Researcher: The target is a putative U5 small nuclear ribonucleoprotein helicase from Spirurina, possibly just one domain of it: MAHVCLEKVLWCLQATELGRIASHFYCTYETMQTYNQLLKATATEIDLFRIFSMSAEFKHIMVREEEKLELQKLAEHVPVPIKESLEESSAKVNVLLQAYISQLKLEGFALQSDMVFISQSAGRLFRALFEIVLWRGWAHLAQVCDFL

The starting antibody Fv, numbered sequentially along each chain, is: VH: DVQLQESGPSLVKPSQTLSLTCSVTGDSVSSSKWSWIRKFPGNRLEYMGFVNFRGKTLYNPSLKSRISITRDTSKNQYYLDLNSVTTEDTATYYCANLDRNYWGQGTLVTVSA VL: DIVLTQSPATLSVTPGNSVSLSCRASQSIDDNLHWYQQKSHESPRLLIKYATTLESGIPSRFSGSGSGTDFTLSINSVETEDFGMYFCQQSFDLIYTFGGGTKLEIK

Modeller: All the structures and effects on binding here come from computation, and none from experiment.

Researcher: What does VL Y50Q, in CDR-L2, do?

Modeller: Predicted affinity falls sharply. VL Tyr50 rests against the target's Ile46 and Lys83, whereas the glutamine variant cannot be placed reliably. A broad ring probably covers those hydrocarbon surfaces in a way a flexible amide cannot. The tyrosine stays.

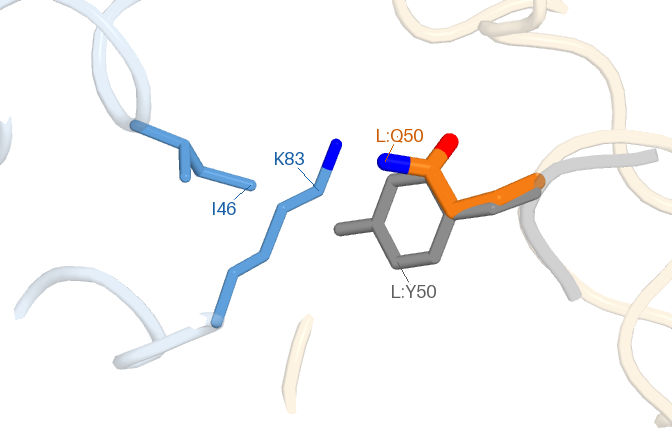
VL Y50Q is shown with target Ile46 and Lys83, with the old side chain in gray, the new one in orange and target residues in blue. Dashes in these pictures mark polar contacts in a single prediction; a bond that most other predictions lack is treated as absent in the text.

Researcher: How about VL L94F, in CDR-L3?

Modeller: It scores far below the starting design. VL Leu94 fits against target Gln143, Val144 and Phe147, along one face of a helix. The modelled structure with phenylalanine is uncertain, so I can only infer that the ring is too bulky for that space.

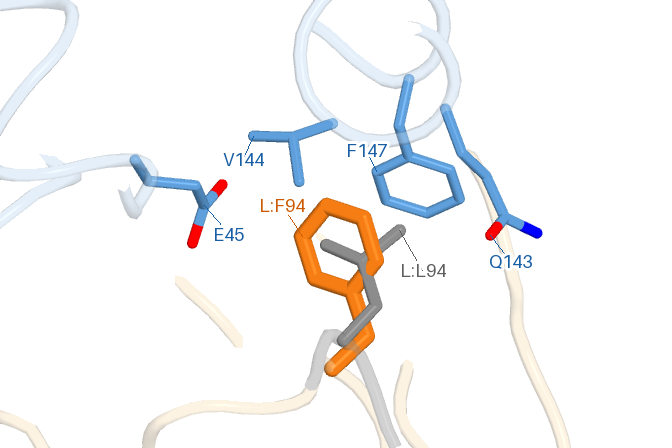
VL L94F is shown with target Glu45, Gln143, Val144 and Phe147.

Researcher: What happens with VH R100S, in CDR-H3?

Modeller: That variant is expected to be a much weaker binder. VH Arg100 hydrogen-bonds to the target backbone at Ala75 and Val78 and lies against Glu76. There is no dependable structure for the serine variant, but such a short side chain seems unlikely to bridge those backbone groups.

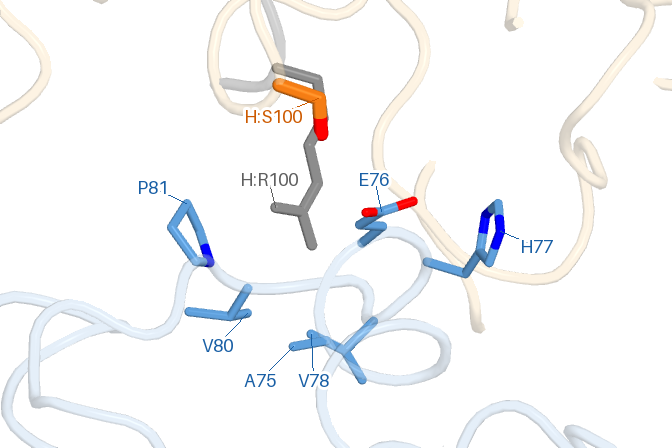
VH R100S is shown with target Ala75, Glu76, His77, Val78, Val80 and Pro81.

Researcher: And VH L58F, in CDR-H2?

Modeller: It comes out behind in the prediction. The ring keeps leucine's contact with target Phe147 and adds Gln143, but VL Leu94 loses its own contact with Phe147. VH Arg100 also trades target Ala75 and Glu76 for His77. The extra bulk may gain local contact at the cost of the wider fit.

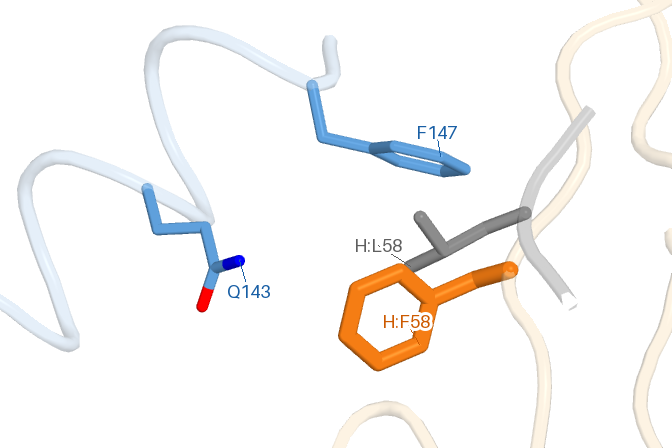
VH L58F is shown with target Gln143 and Phe147.

Researcher: What about VL D30N, in CDR-L1?

Modeller: Predicted affinity is essentially unchanged. Aspartate and asparagine both hydrogen-bond to target Thr42, which suggests the charge is dispensable there. The starting sequence remains the best design so far.

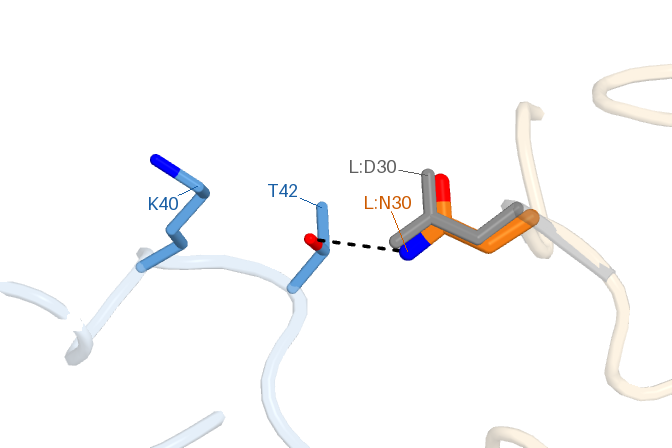
VL D30N is shown with target Lys40 and Thr42.

Researcher: How does VH S31Y, in CDR-H1, fare?

Modeller: Predicted affinity decreases. VH Ser31 hydrogen-bonds to the backbone of target His77, and a tyrosine may not fit so close to the main chain. That is tentative, because the variant's bound arrangement is unresolved.

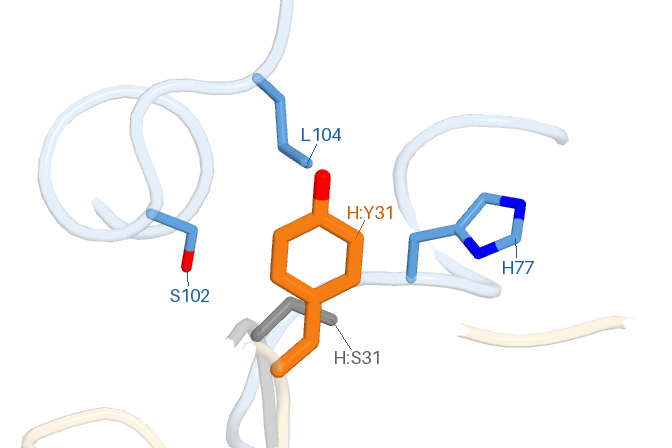
VH S31Y is shown with target His77, Ser102 and Leu104.

Researcher: What does VL F92V, in CDR-L3, do?

Modeller: Predicted affinity rises, making this the best design so far. VL Phe92 lies against target Thr42 and His140. Valine keeps the Thr42 contact, while its backbone hydrogen-bonds to His140, so the smaller side chain may let the loop settle more comfortably. The gain comes even though VH Asp27 loses its bond to target His77 and VH Arg100 lets go of Ala75 and Glu76.

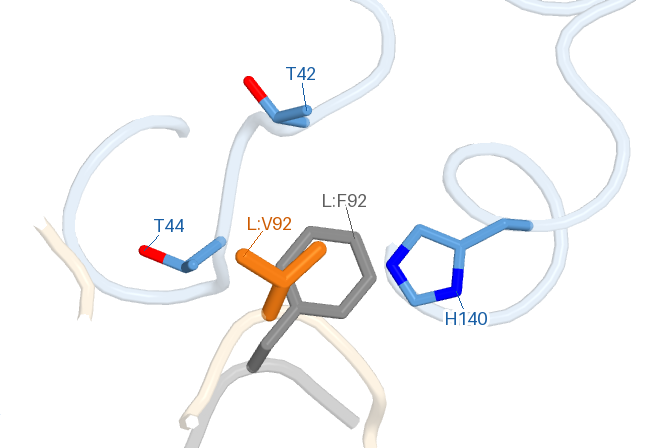
VL F92V is shown with target Thr42, Thr44 and His140.

Researcher: On that background, what about VH S32D in CDR-H1 together with VL N32D in CDR-L1?

Modeller: The pair scores far below the best design so far. Both original residues only graze the target. VH Asp32 now presses against target Pro79, and VH Asp27 and Arg100 gain contacts, but VL Asp32 sits close to target Asp47. Repulsion between those acids is a plausible cause, as is the cost of placing a charge against proline. The variant cannot separate the two.

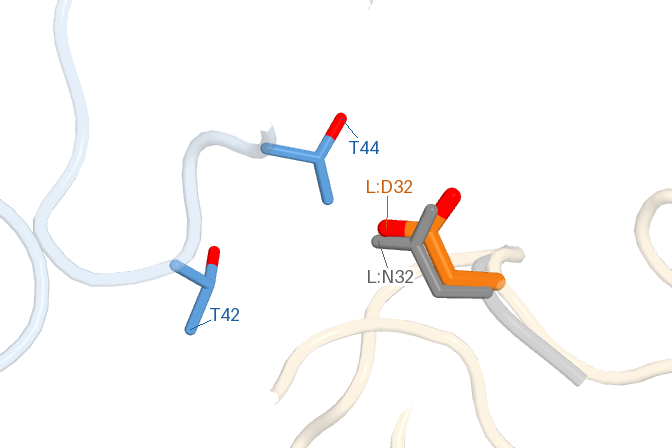
VL N32D is shown with target Thr42 and Thr44.

Researcher: And VH S32N combined with VH F50G, in CDR-H2?

Modeller: They come out about level in the prediction and are not kept. VH Asn32 only brushes target His77, Val78 and Pro79. Glycine gives up the contact VH Phe50 makes with target Phe147, but VH Lys33 now meets that residue and VH Asn52 bonds to its backbone. These neighbours may compensate for the missing ring.

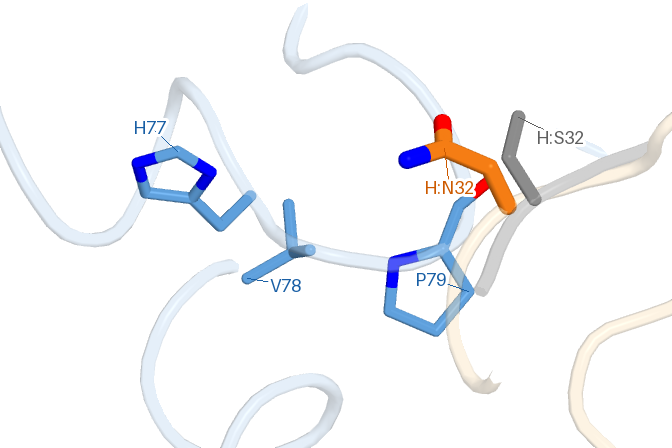
VH S32N is shown with target His77, Val78 and Pro79.

Researcher: What happens with VL L94V?

Modeller: Predicted affinity hardly moves, so leucine stays. Valine only skims the target helix that leucine fits against, and VL Val92 loses its backbone bond to target His140, while VL Asp30 gains contact with Thr42. Taken with the phenylalanine variant, this suggests the position tolerates shrinking much better than growing.

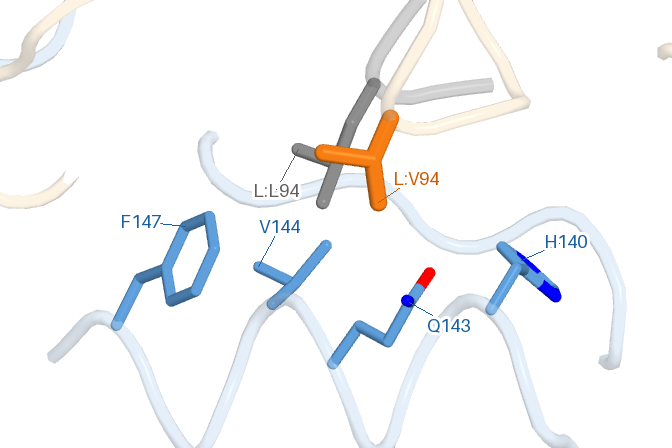
VL L94V is shown with target His140, Gln143, Val144 and Phe147.

Researcher: How about VH S32I?

Modeller: It is expected to be a stronger binder, and joins VL F92V in the best design so far. Serine scarcely reaches target Pro79, whereas isoleucine sits against it. VH Asp27 and Arg100 recover their bonds to target His77 and Ala75 respectively, and VH Phe53 picks up Ser102. A hydrophobic side chain plausibly suits proline's nonpolar ring. Aspartate reaches it too, but brings a charge.

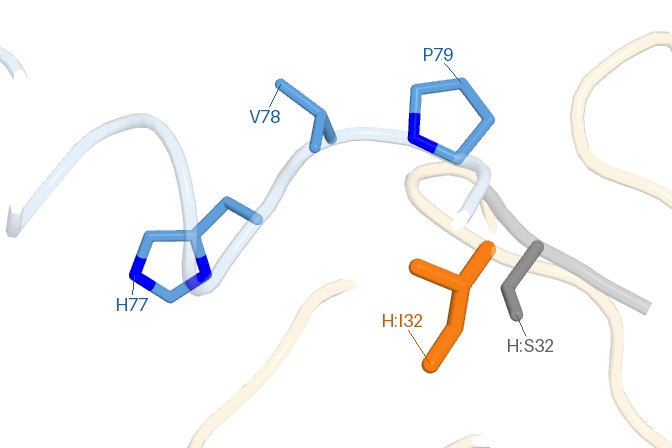
VH S32I is shown with target His77, Val78 and Pro79.

Researcher: What do VH R54M, in CDR-H2, and VL N32G do together?

Modeller: Predicted affinity decreases steeply. VH Arg54 hydrogen-bonds to the backbone of target Leu148, which methionine's side chain cannot replicate. VL Gly32 gives up asparagine's faint contact with target Thr42 and Thr44, and nearby VL Asp30 loses its bond to Thr42, perhaps because glycine loosens the loop. Either substitution, or both, could be responsible.

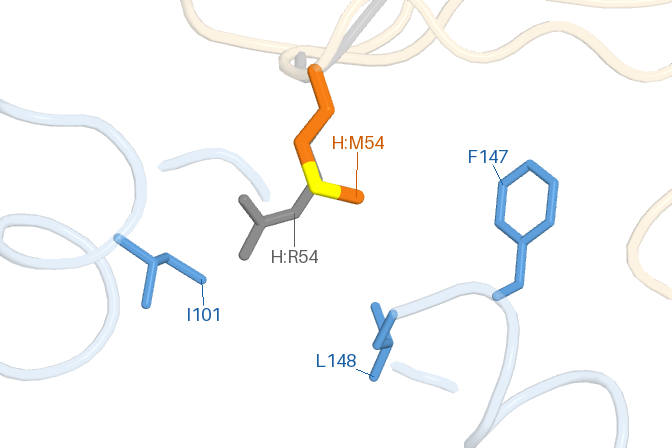
VH R54M is shown with target Ile101, Phe147 and Leu148.

Researcher: And VH F50L with VH K56Y, both in CDR-H2?

Modeller: The variant scores about the same as the best design so far, and neither substitution is adopted. Both new side chains still lie against target Phe147. The lysine's bond to that residue's backbone disappears, but VH Asn52 supplies one. This patch seems to accept several kinds of nonpolar cover.

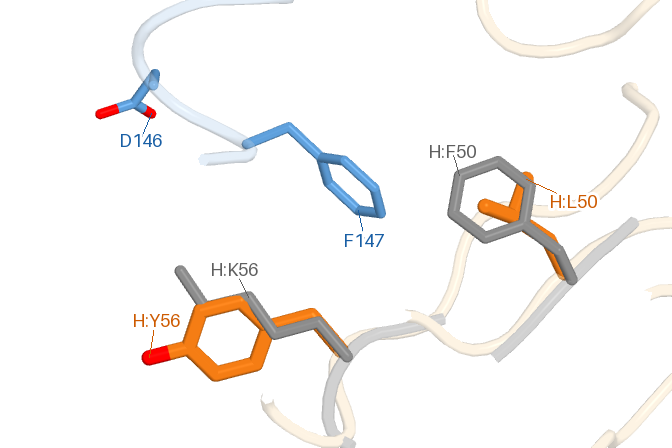
VH K56Y and VH F50L are shown with target Asp146 and Phe147.

Researcher: What about VH F53Y, in the same loop?

Modeller: Predicted affinity holds steady, and phenylalanine stays. Tyrosine keeps target Pro79 and Ile101 but loses Ser102, while neighbouring VH residues gain contacts with target Asp146, Phe147 and Leu148. The shared ring probably does the work, with no net benefit from the hydroxyl.

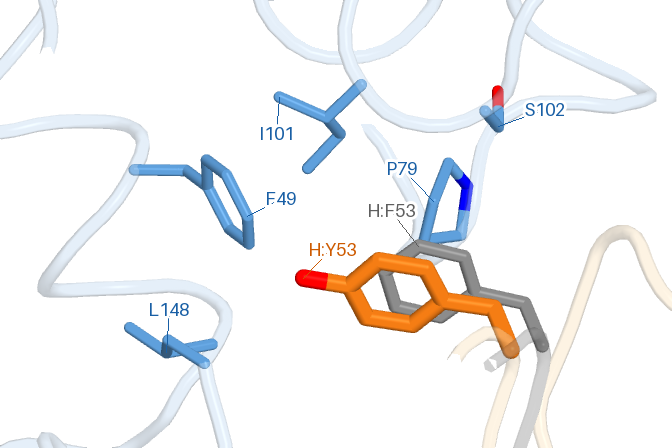
VH F53Y is shown with target Phe49, Pro79, Ile101, Ser102 and Leu148.

Researcher: How do VH D27N in CDR-H1 and VH T57I in CDR-H2 fare together?

Modeller: They come out ahead in the prediction, and both are carried forward. VH Asp27 hydrogen-bonds to target His77, whereas asparagine bonds to the backbone of Glu76. An amide can donate a hydrogen bond to a carbonyl, which a carboxylate cannot. VH residue 57 hardly meets target Phe147 before or after, so contacts do not explain any contribution it makes. Neither substitution can be credited alone.

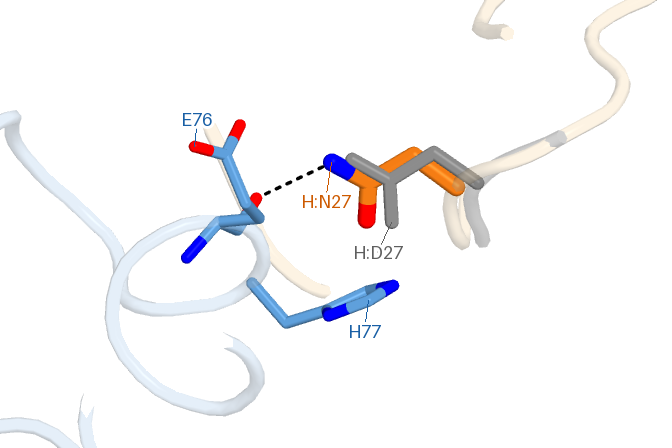
VH D27N is shown with target Glu76 and His77.

Researcher: What about VH S31G with VH Y102F, in CDR-H3?

Modeller: There is no real change in predicted affinity, so neither is kept. In this background VH Ser31 only brushes target His77, Val78 and Pro79, as does glycine. VH Phe102 loses tyrosine's marginal contact with target Glu76. Both removed hydroxyls appear dispensable here.

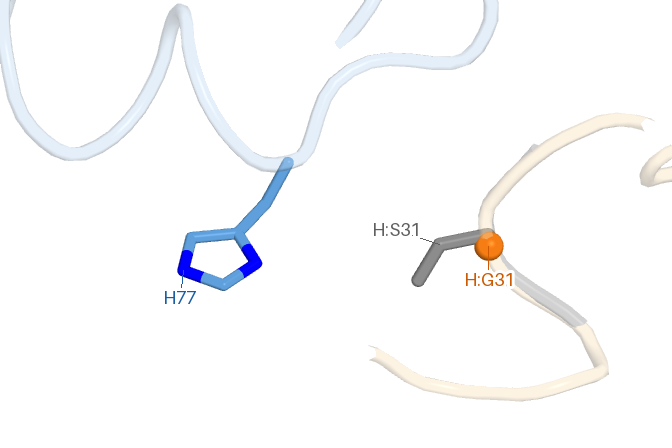
VH S31G is shown with target His77.

Researcher: Which design is best overall?

Modeller: The one carrying VL F92V with VH D27N, S32I and T57I. Its interface is modelled with confidence, and it is expected to be a much stronger binder than the start: VH: DVQLQESGPSLVKPSQTLSLTCSVTGNSVSSIKWSWIRKFPGNRLEYMGFVNFRGKILYNPSLKSRISITRDTSKNQYYLDLNSVTTEDTATYYCANLDRNYWGQGTLVTVSA VL: DIVLTQSPATLSVTPGNSVSLSCRASQSIDDNLHWYQQKSHESPRLLIKYATTLESGIPSRFSGSGSGTDFTLSINSVETEDFGMYFCQQSVDLIYTFGGGTKLEIK

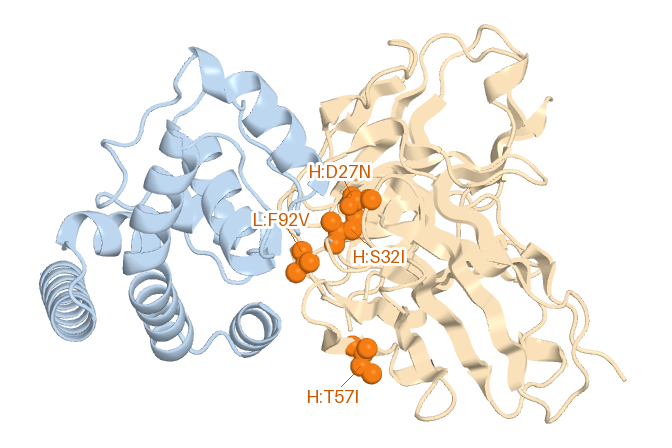
The whole final complex is shown with the target in pale blue, the binder in pale orange and side chains that differ from the start as orange spheres.

Researcher: What does this target want from a binder?

Modeller: The predictions favor nonpolar cover on two patches. Target Pro79 takes a hydrophobic VH Ile32 and an aromatic ring at VH position 53, which also meets Ile101. Target Phe147 is surrounded by VH Phe50, Lys56 and Leu58 and VL Leu94, with some freedom at VH positions 50 and 56. Beside target Thr42, a compact valine is preferred to phenylalanine at VL position 92.

They also favor hydrogen-bond donors facing exposed target backbone. The clearest case is VH Arg100, which reaches Ala75, Val78 and Val80. VH Arg54 at Leu148 and VH Asn27 at Glu76 fit the pattern, though their evidence comes from paired substitutions. VL Tyr50 is worth keeping against target Lys83, and VL position 30 can bond to Thr42 as an acid or an amide. VH Lys33 pairs with target Glu45 and VL Asp93 bonds to His140, but no variant tests them.

The predictions disfavor aromatic bulk at VL position 94 and VH positions 31 and 58, and the loss of VH Arg100's reach or VL Tyr50's ring. Less certainly, they argue against an acid at VL position 32, next to target Asp47.